# Case study: a minibinder for MutT

The target was the DNA mismatch repair protein MutT from Candidatus Nomurabacteria bacterium.

Target sequence: MVEGERHKLKPCVGVMIWKEGKILLGKRKGSHGQGEYSMPGGHLEFQESFVDCATRETLEESGIKIENIKYLSTSTYCRHENRQDILIGLFADWKENEPKTYDHEKIGEWNWYSLDNLPSPLFYPSELIIDSYKTGKNFYDKE

Starting binder sequence: HELTAAELEAERRASEQAASVVRQIIKFLRENPPSDSEIDEDQRKAIIDFLRDYILDYVDEDEADELLKELEELS

Backbone model:
């Protein structure tokens, strides 16, 4: 990255949240990835840790509290002209509350899905994180 | 071609965020290595190589030197 373009970096997390053998996914409704199923996540705030970001985004998007948050993967799939994102894949255990949609313009209903019966199509960042869980692969450089 | 004061501050904040991202990944590599597959070493090398480039591209020189040293200790 050349000088003057660093502020365009957008590191983000995706959180694979487990409850009773299932993971939380919601159908996207916004302009990016509309109609695809994704896990909770979002961009890091200034000076925010991965764990704090995962906790905040999950609570904001779904109302769920999580625990036992652990690193899973690093992905670079989000490269755009003049921008490069890093996606940090995390997994977590559900702690409390039922998932609820707070921004109906961005996310439809949240539901719990078993890995044997995942909804389709998956939002690609979420697909990478699920693949990381299944295979043990920790780094993705697709571009 | 000259950056405004606001743009310089945004660049500094982005550098701090990039450094924080790198430190957290280094910490995870130290504390939570990949599974015991024969390709774990190749994956670790790939992310270390990526982080080296990321540091050089996005982190201010003074912090970058410290992070590169930390990163090389993982090798």
């Amino acid at each position: 990255m050349v000088e003057g373009e660093r502020h365009k970096l957008k590191p983000c997390v995706g959180v694979m949240i487990w409850k009773e053998g299932k993971i939380l996914l919601g159908k996207r409704k916004g302009s990016h990835g509309q109609g695809e199923y994704s896990m909770p996540g979002g961009h890091l705030e200034f000076q925010e840790s991965f764990v704090d970001c995962a906790t905040r985004e999950t609570l904001e998007e779904s109302g769920i509290k999580i625990e036992n948050i652990k690193y899973l993967s690093t992905s670079t799939y989000c490269r755009h002209e003049n921008r490069q994102d890093i996606l940090i894949g995390l997994f977590a255990d559900w702690k409390e509350n039922e998932p609820k949609t707070y921004d109906h313009e961005k996310i439809g209903e949240w539901n719990w899905y078993s890995l044997d019966n995942l909804p389709s199509p998956l939002f690609y960042p979420s697909e990478l994180i699920i693949d990381s869980y299944k295979t043990g692969k920790n780094f993705y450089d697709k571009e | 071609h000259e950056l405004t004061a606001a743009e310089l501050e945004a660049e500094r904040r982005a550098s701090e965020q990039a450094a924080s991202v790198v430190r957290q990944i280094i910490k995870f590599l130290r504390e939570n290595p990949p599974s015991d597959s024969e390709i774990d070493e190749d994956q670790r090398k790939a992310i270390i190589d990526f982080l080296r480039d990321y540091i050089l591209d996005y982190v201010d020189e003074d912090e970058a030197d410290e992070l590169l040293k930390e990163l090389e200790e993982l090798s």

All structures and binding effects described here were predicted; none was measured.

## 1. Variant A14E

Ala14, in the binder's first helix, rested against target Arg6. The prediction for A14E: essentially no change in binding.

Glu14 only grazed target His7. Binder Tyr58 gained contact with that histidine, while binder Glu11 lost contacts along target Gly4 to Arg6. These shifts apparently mattered little, and the starting sequence remained the working design.

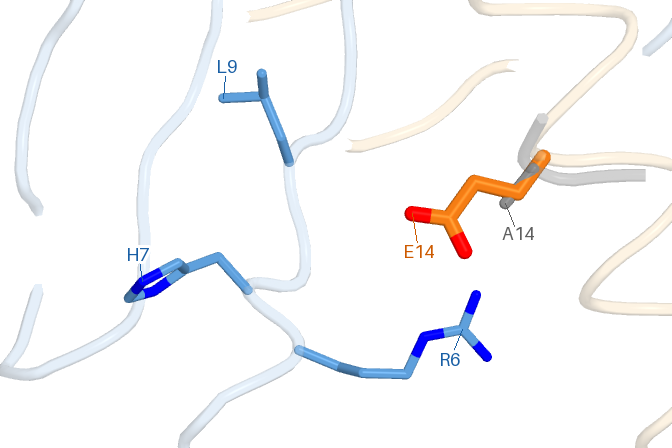
A14E near target Arg6, His7 and Leu9, with the old side chain in gray, the new one in orange and target residues in blue. Each close-up shows one of several predicted models, with close polar atoms joined by dashes; some don't hold up in repeat predictions, and the text doesn't count them.

## 2. Variant E11D/R13M/I25W/Y54D

In the first helix, Glu11 hydrogen-bonded to the target's Gly4 to His7 segment, Arg13 lay against target Phe46, and Ile25 met target Phe50 and Ile88. Tyr54, in the second helix, touched target Ile86. Predicted affinity after these mutations was greatly reduced.

No reliable complex was obtained, and the variant was dropped. A bulky tryptophan or a charged aspartate might fit poorly against the nonpolar surface, but the effects could not be separated.

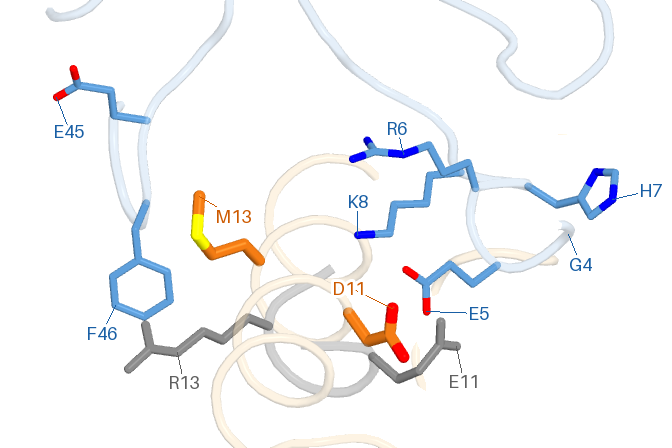
E11D and R13M, with target Gly4 to Lys8, Glu45 and Phe46.

## 3. Variant S20N

Ser20, in the first helix, had no consistent contact with the target. For predicted binding, S20N was beneficial.

Asn20 lay against target Gln47 and hydrogen-bonded to the backbone of target Glu48. Binder Gln17 and Gln24 also gained hydrogen bonds to this loop's backbone. The longer amide probably bridged a gap that serine could not, helping its neighbours settle into place. S20N entered the working design.

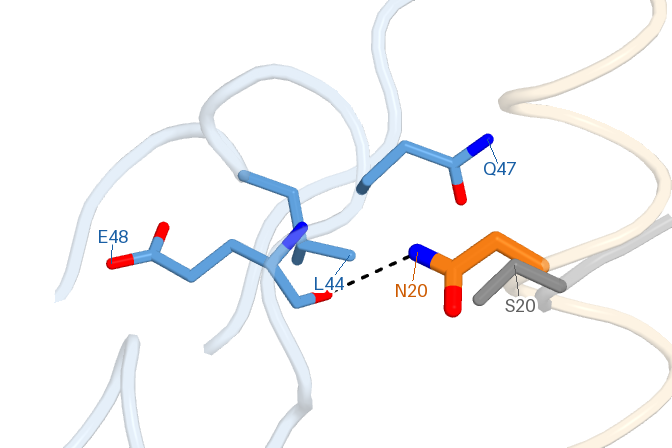
S20N, with target Leu44, Gln47 and Glu48.

## 4. Variant V21A/I39T/A46G/V59L

Val21, in the first helix, sat against target Pro11 and Phe50. In the second helix, Ile39 brushed target Asn138 and Ala46 met target Phe139, while loop residue Val59 grazed target Arg6. The variant was predicted to be a far worse binder than the working design.

It could not be placed confidently on the target and was discarded. Trimming Val21 and Ala46 may have removed useful nonpolar surface, and glycine also tends to destabilize helices.

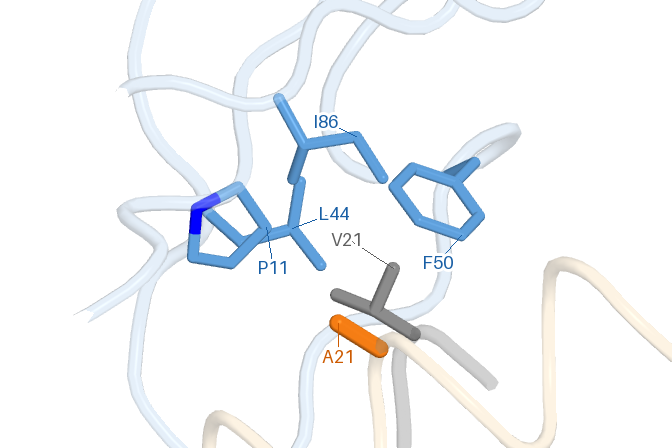
V21A, with target Pro11, Leu44, Phe50 and Ile86.

## 5. Variant V21I/A46S/Y54F

Binder Val21 contacted target Pro11 and Phe50, Ala46 contacted target Phe139, and Tyr54 now only skimmed target Leu9 and Ile86. Introducing V21I/A46S/Y54F gave a steep decline in computed binding.

No dependable bound structure emerged, and the working design stood. Isoleucine may have crowded a site suited to valine, or serine may have been too polar beside the aromatic ring; neither was tested alone.

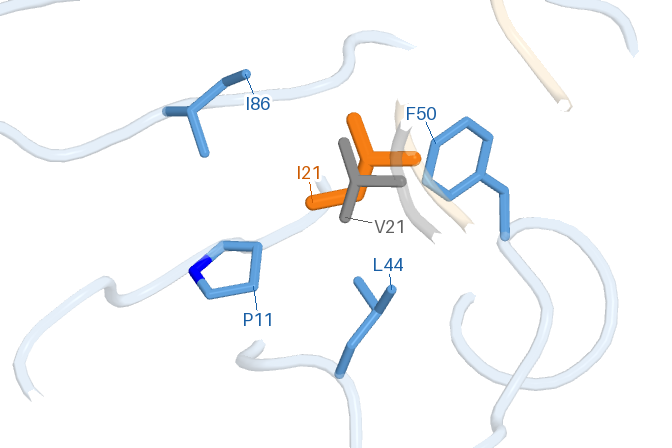
V21I, with target Pro11, Leu44, Phe50 and Ile86.

## 6. Variant Y58H

Tyr58, at the end of the second helix, leaned on target Leu9 and hydrogen-bonded through its backbone to target Arg6. Compared with the working design, the binder carrying Y58H showed a large loss of predicted affinity.

Its position on the target was uncertain, so no contacts explained the loss. The smaller, more polar ring may have unsettled the attachment around Arg6 and Leu9 in this particular sequence background. Tyr58 was retained.

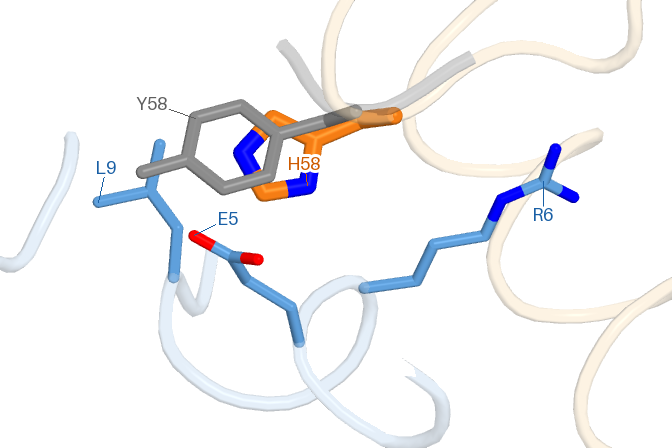
Y58H, with target Glu5, Arg6 and Leu9.

## 7. Variant N20E/V21L/F28H

Along the first helix, Asn20 engaged target Gln47 and Glu48, Val21 met target Pro11 and Phe50, and Phe28 rested on target Tyr71. The prediction for N20E/V21L/F28H: a much worse binder.

The variant yielded no convincing complex and was set aside. Glu20 might have been repelled by target Glu48, and leucine might have fitted the valine site poorly, although no single cause was isolated.

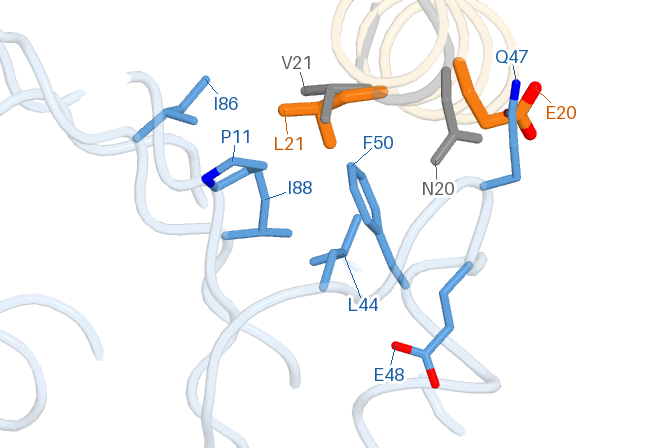
V21L and N20E, laid onto the earlier design's pose, with target residues including Pro11, Gln47, Glu48 and Phe50.

## 8. Variant E11R/I25L/I47Q

Binder Glu11 touched target Gly4 and hydrogen-bonded to the backbone of target Glu5 and Arg6. Ile25 met target Phe50 and Ile88, and Ile47, in the second helix, lay against target Phe139. Modelled affinity after these mutations was improved.

Leu25 preserved the nonpolar contacts, and binder Gln47 stayed against Phe139 while adding a hydrogen bond to target Tyr71. Arg11 merely brushed target His7, and binder Ala14, Tyr58 and Asp60 lost their interactions with target Arg6. A better fit near Tyr71 may have outweighed the looser hold on the target's N-terminal segment. All three mutations were carried forward.

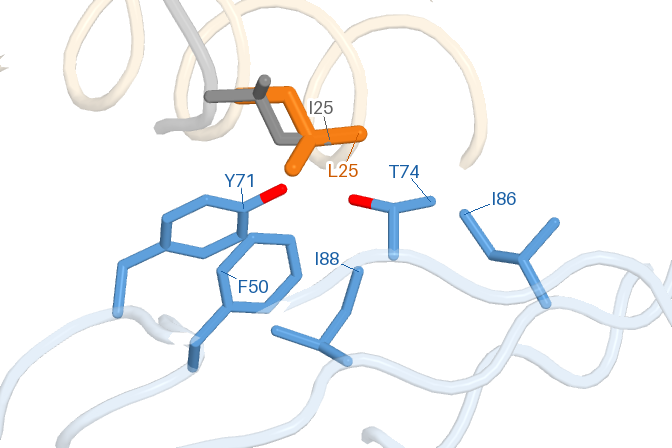
I25L, with target Phe50, Tyr71, Thr74, Ile86 and Ile88.

## 9. Variant R13I

Arg13, in the first helix, lay against target Phe46. For computed binding, R13I was harmful.

Ile13 still touched the ring, but binder Arg11 now sat close to the similarly charged target Arg6. That repulsion may have contributed, and a long, flexible arginine may cover Phe46 better than a branched isoleucine. Arg13 stayed.

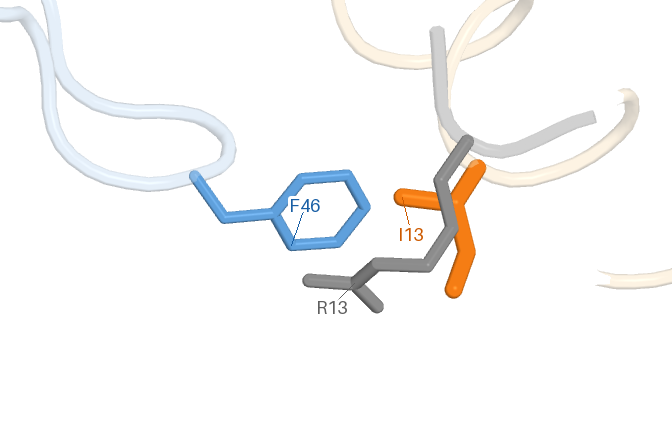
R13I, with target Phe46.

## 10. Variant A6N/E7D/Q24E

Ala6 and Glu7, early in the first helix, made no persistent target contact. Gln24, farther along, touched target Ser49 and Phe50 and hydrogen-bonded to the backbone of target Glu48 and Phe50. The variant was predicted to be a worse binder than the working design.

Asn6 and Asp7 remained outside the interface, while Glu24 kept every contact except the bond to Glu48. This was the likeliest cause, since a carboxylate, unlike an amide, cannot donate a hydrogen bond to a backbone carbonyl. None of the mutations was kept.

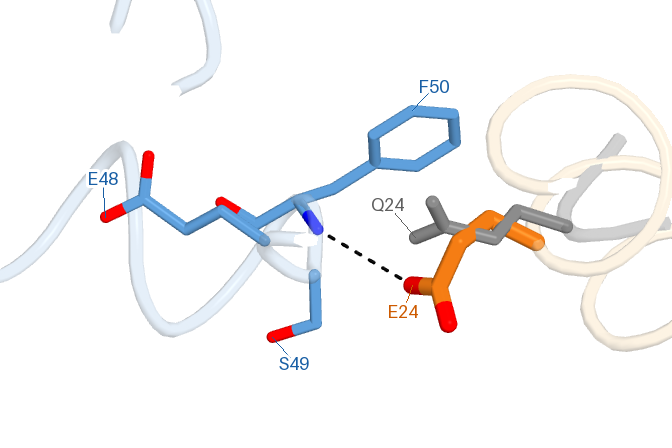
Q24E, with target Glu48, Ser49 and Phe50.

## 11. Variant F28A/Q47E/Y58F

Binder Phe28 contacted target Phe50 and Tyr71, binder Gln47 bonded to Tyr71 and touched target Phe139, and Tyr58 now rested on target Gln84. Introducing F28A/Q47E/Y58F gave an improvement in predicted binding.

Ala28 still touched Tyr71, now joined by binder Leu29. Glu47 hydrogen-bonded to target Thr74 and remained against Phe139, whereas Phe58 only grazed target His7. Removing the ring at position 28 may have let the helix settle closer to Tyr71, but the gain belonged to the set, which joined the working design.

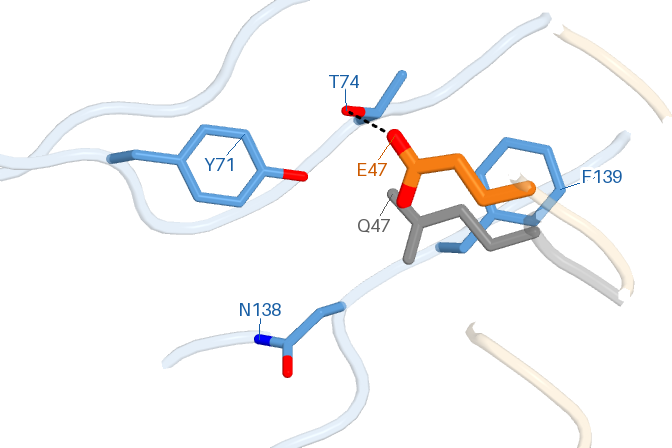
Q47E, with target Tyr71, Thr74, Asn138 and Phe139.

## 12. Variant E9A/A14E/E47Q

Glu9 and Ala14, in the first helix, lacked stable target contacts, while binder Glu47 engaged target Thr74 and Phe139. Compared with the working design, this binder showed no appreciable change in modelled affinity.

Ala9 found no partner, but Glu14 formed a salt bridge with target Lys8, and binder Gln47 bonded to both Tyr71 and Thr74 of the target. Binder Phe58 reached target Arg6, while Leu29 lost Tyr71. Gains and losses may have cancelled, and the working design was left as it was.

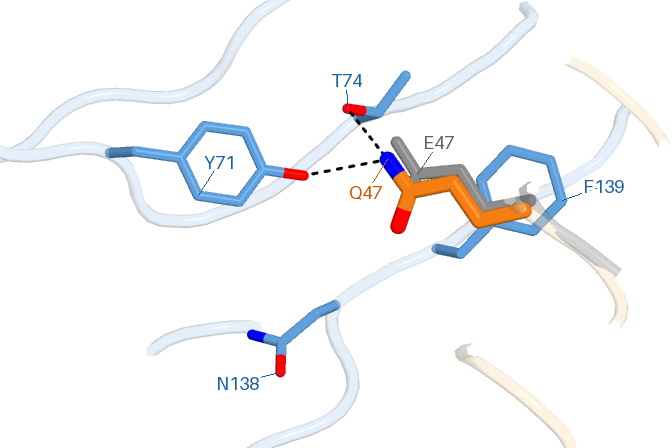
E47Q, with target Tyr71, Thr74, Asn138 and Phe139.

## 13. Variant A14E/E47Q/F58H

Binder Ala14 had no regular partner, Glu47 engaged target Thr74 and Phe139, and Phe58 skimmed target His7. For predicted binding, A14E/E47Q/F58H was inconsequential.

Binder Gln47 again bonded to target Tyr71 and Thr74, and Leu29 again lost Tyr71. Neither Glu14 nor His58 held a target contact. Histidine had been costly at position 58 in variant 6, and was perhaps tolerated here because the residue it replaced contributed little. The variant was not adopted.

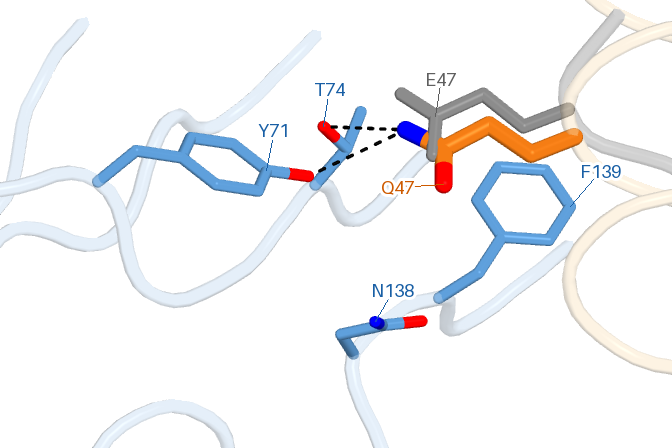
E47Q in this variant, with target Tyr71, Thr74, Asn138 and Phe139.

## 14. Variant E16I/K27V/Q43N/E66G

Glu16, in the first helix, touched target Phe46. Gln43, in the second, lay against target Lys137 and bonded to the backbone of target Asn138. Lys27 and Glu66, in the first and third helices, made no lasting target contact. Predicted affinity after these mutations was improved.

Ile16 covered target Phe46 and Gln47, and Asn43 shifted to target Phe139. Val27 and Gly66 stayed clear of the target. A nonpolar side chain plausibly suited Phe46 better than glutamate, though its contribution was not isolated. The working design took all four mutations.

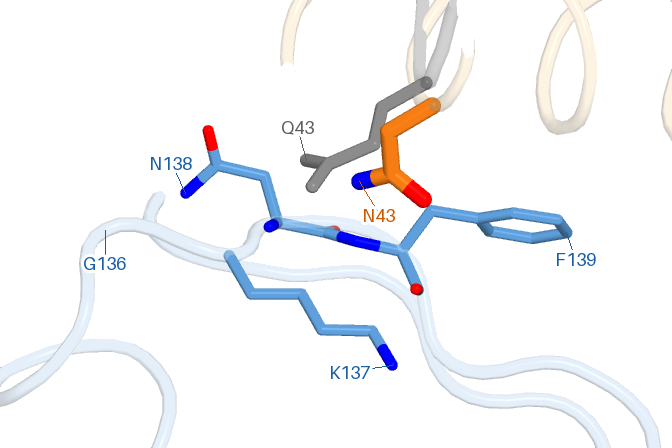
Q43N, with target Gly136, Lys137, Asn138 and Phe139.

## 15. Variant N32V/E47W/F50M

Binder loop residue Asn32 brushed target Tyr71, and Glu47 now bonded to target Tyr71 and Thr74 beside Phe139. The binder's Phe50, in the second helix, nestled among target Thr76, Gln84, Ile86 and Phe139. For computed binding, N32V/E47W/F50M was very harmful.

Val32 reached target Tyr71, Asn138 and Phe139. Trp47 spread across target Thr74 to Thr76, Ile86 and Phe139, bonding to the backbone of target Tyr140 instead of to Tyr71 and Thr74. Met50 scarcely reached Thr76, and binder Leu29 and Ala46 lost their contacts. Tryptophan appeared to take over much of the phenylalanine's site without making up for what was lost. The variant was rejected.

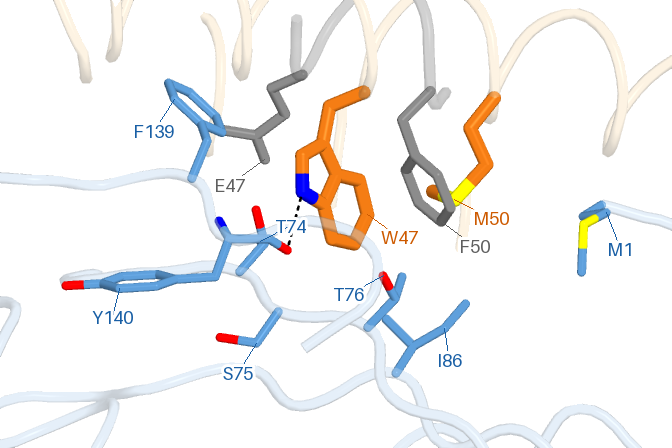
E47W and F50M, with target residues including Thr74, Thr76, Ile86, Phe139 and Tyr140.

## 16. Variant Q24I

Binder Gln24 hydrogen-bonded to the backbone of target Glu48 and Phe50 and lay against target Ser49 and Phe50. The Q24I variant was predicted to be a far worse binder than the working design.

No trustworthy complex was found, and Gln24 was retained. Isoleucine's side chain cannot hydrogen-bond, which may explain why it fared worse than the glutamate variant, where the bond to Phe50 survived.

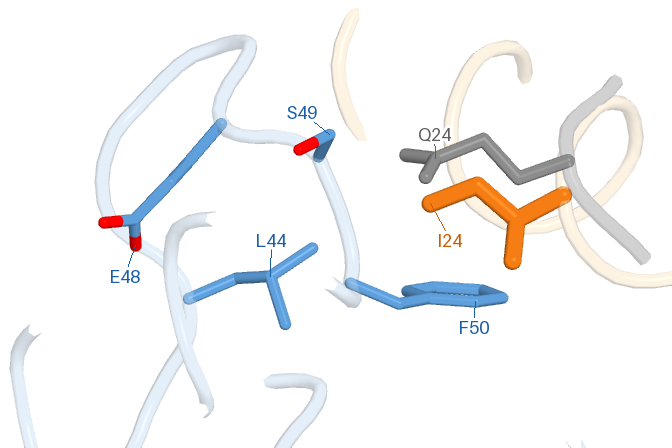
Q24I, laid onto the earlier design's pose, with target Leu44, Glu48, Ser49 and Phe50.

## The final design and the target's preferences

Variant 14 was the best overall, with far better predicted binding than the start. It carried E11R/E16I/S20N/I25L/K27V/F28A/Q43N/I47E/Y58F/E66G.

Final binder sequence: HELTAAELEARRRASIQAANVVRQLIVALRENPPSDSEIDEDNRKAEIDFLRDYILDFVDEDEADGLLKELEELS

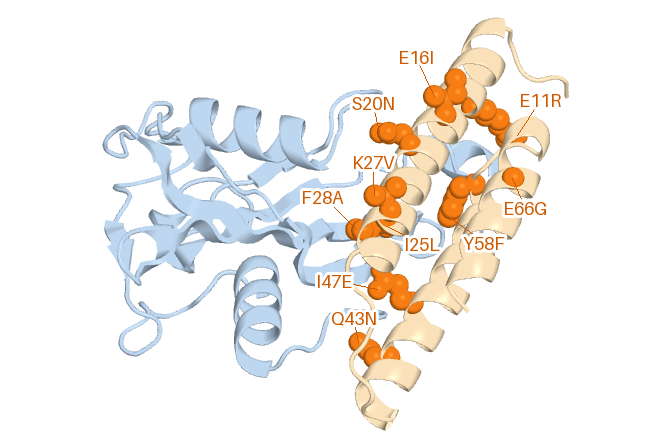
The final complex, with the target in pale blue, the binder in pale orange and side chains that differ from the start as orange spheres.

The predictions favored a row of amides on the binder's first helix, Gln17, Asn20 and Gln24, hydrogen-bonding to the target backbone between Glu45 and Phe50. Single mutations supported Asn20 and Gln24, as well as Arg13 against target Phe46. Nonpolar residues flanked this row: Ile16 on target Phe46, Val21 and Leu25 around target Phe50, and Ala28 and Leu29 on target Tyr71.

On the second helix, they favored Ala46 and an aromatic Phe50 against target Phe139, with glutamate or glutamine at position 47 to reach the hydroxyls of target Tyr71 and Thr74. Binder Tyr54 covered target Leu9 and Ile86. Contacts with the target's N-terminal segment were more changeable, and tolerance at binder position 58 appeared to depend on the surrounding sequence.

The predictions argued against replacing binder Gln24 or putting isoleucine at position 13. They also disfavored every variant that altered binder Val21, Ala46 or Tyr54, and the one pairing Trp47 with Met50, although these cautions rested on combined mutations.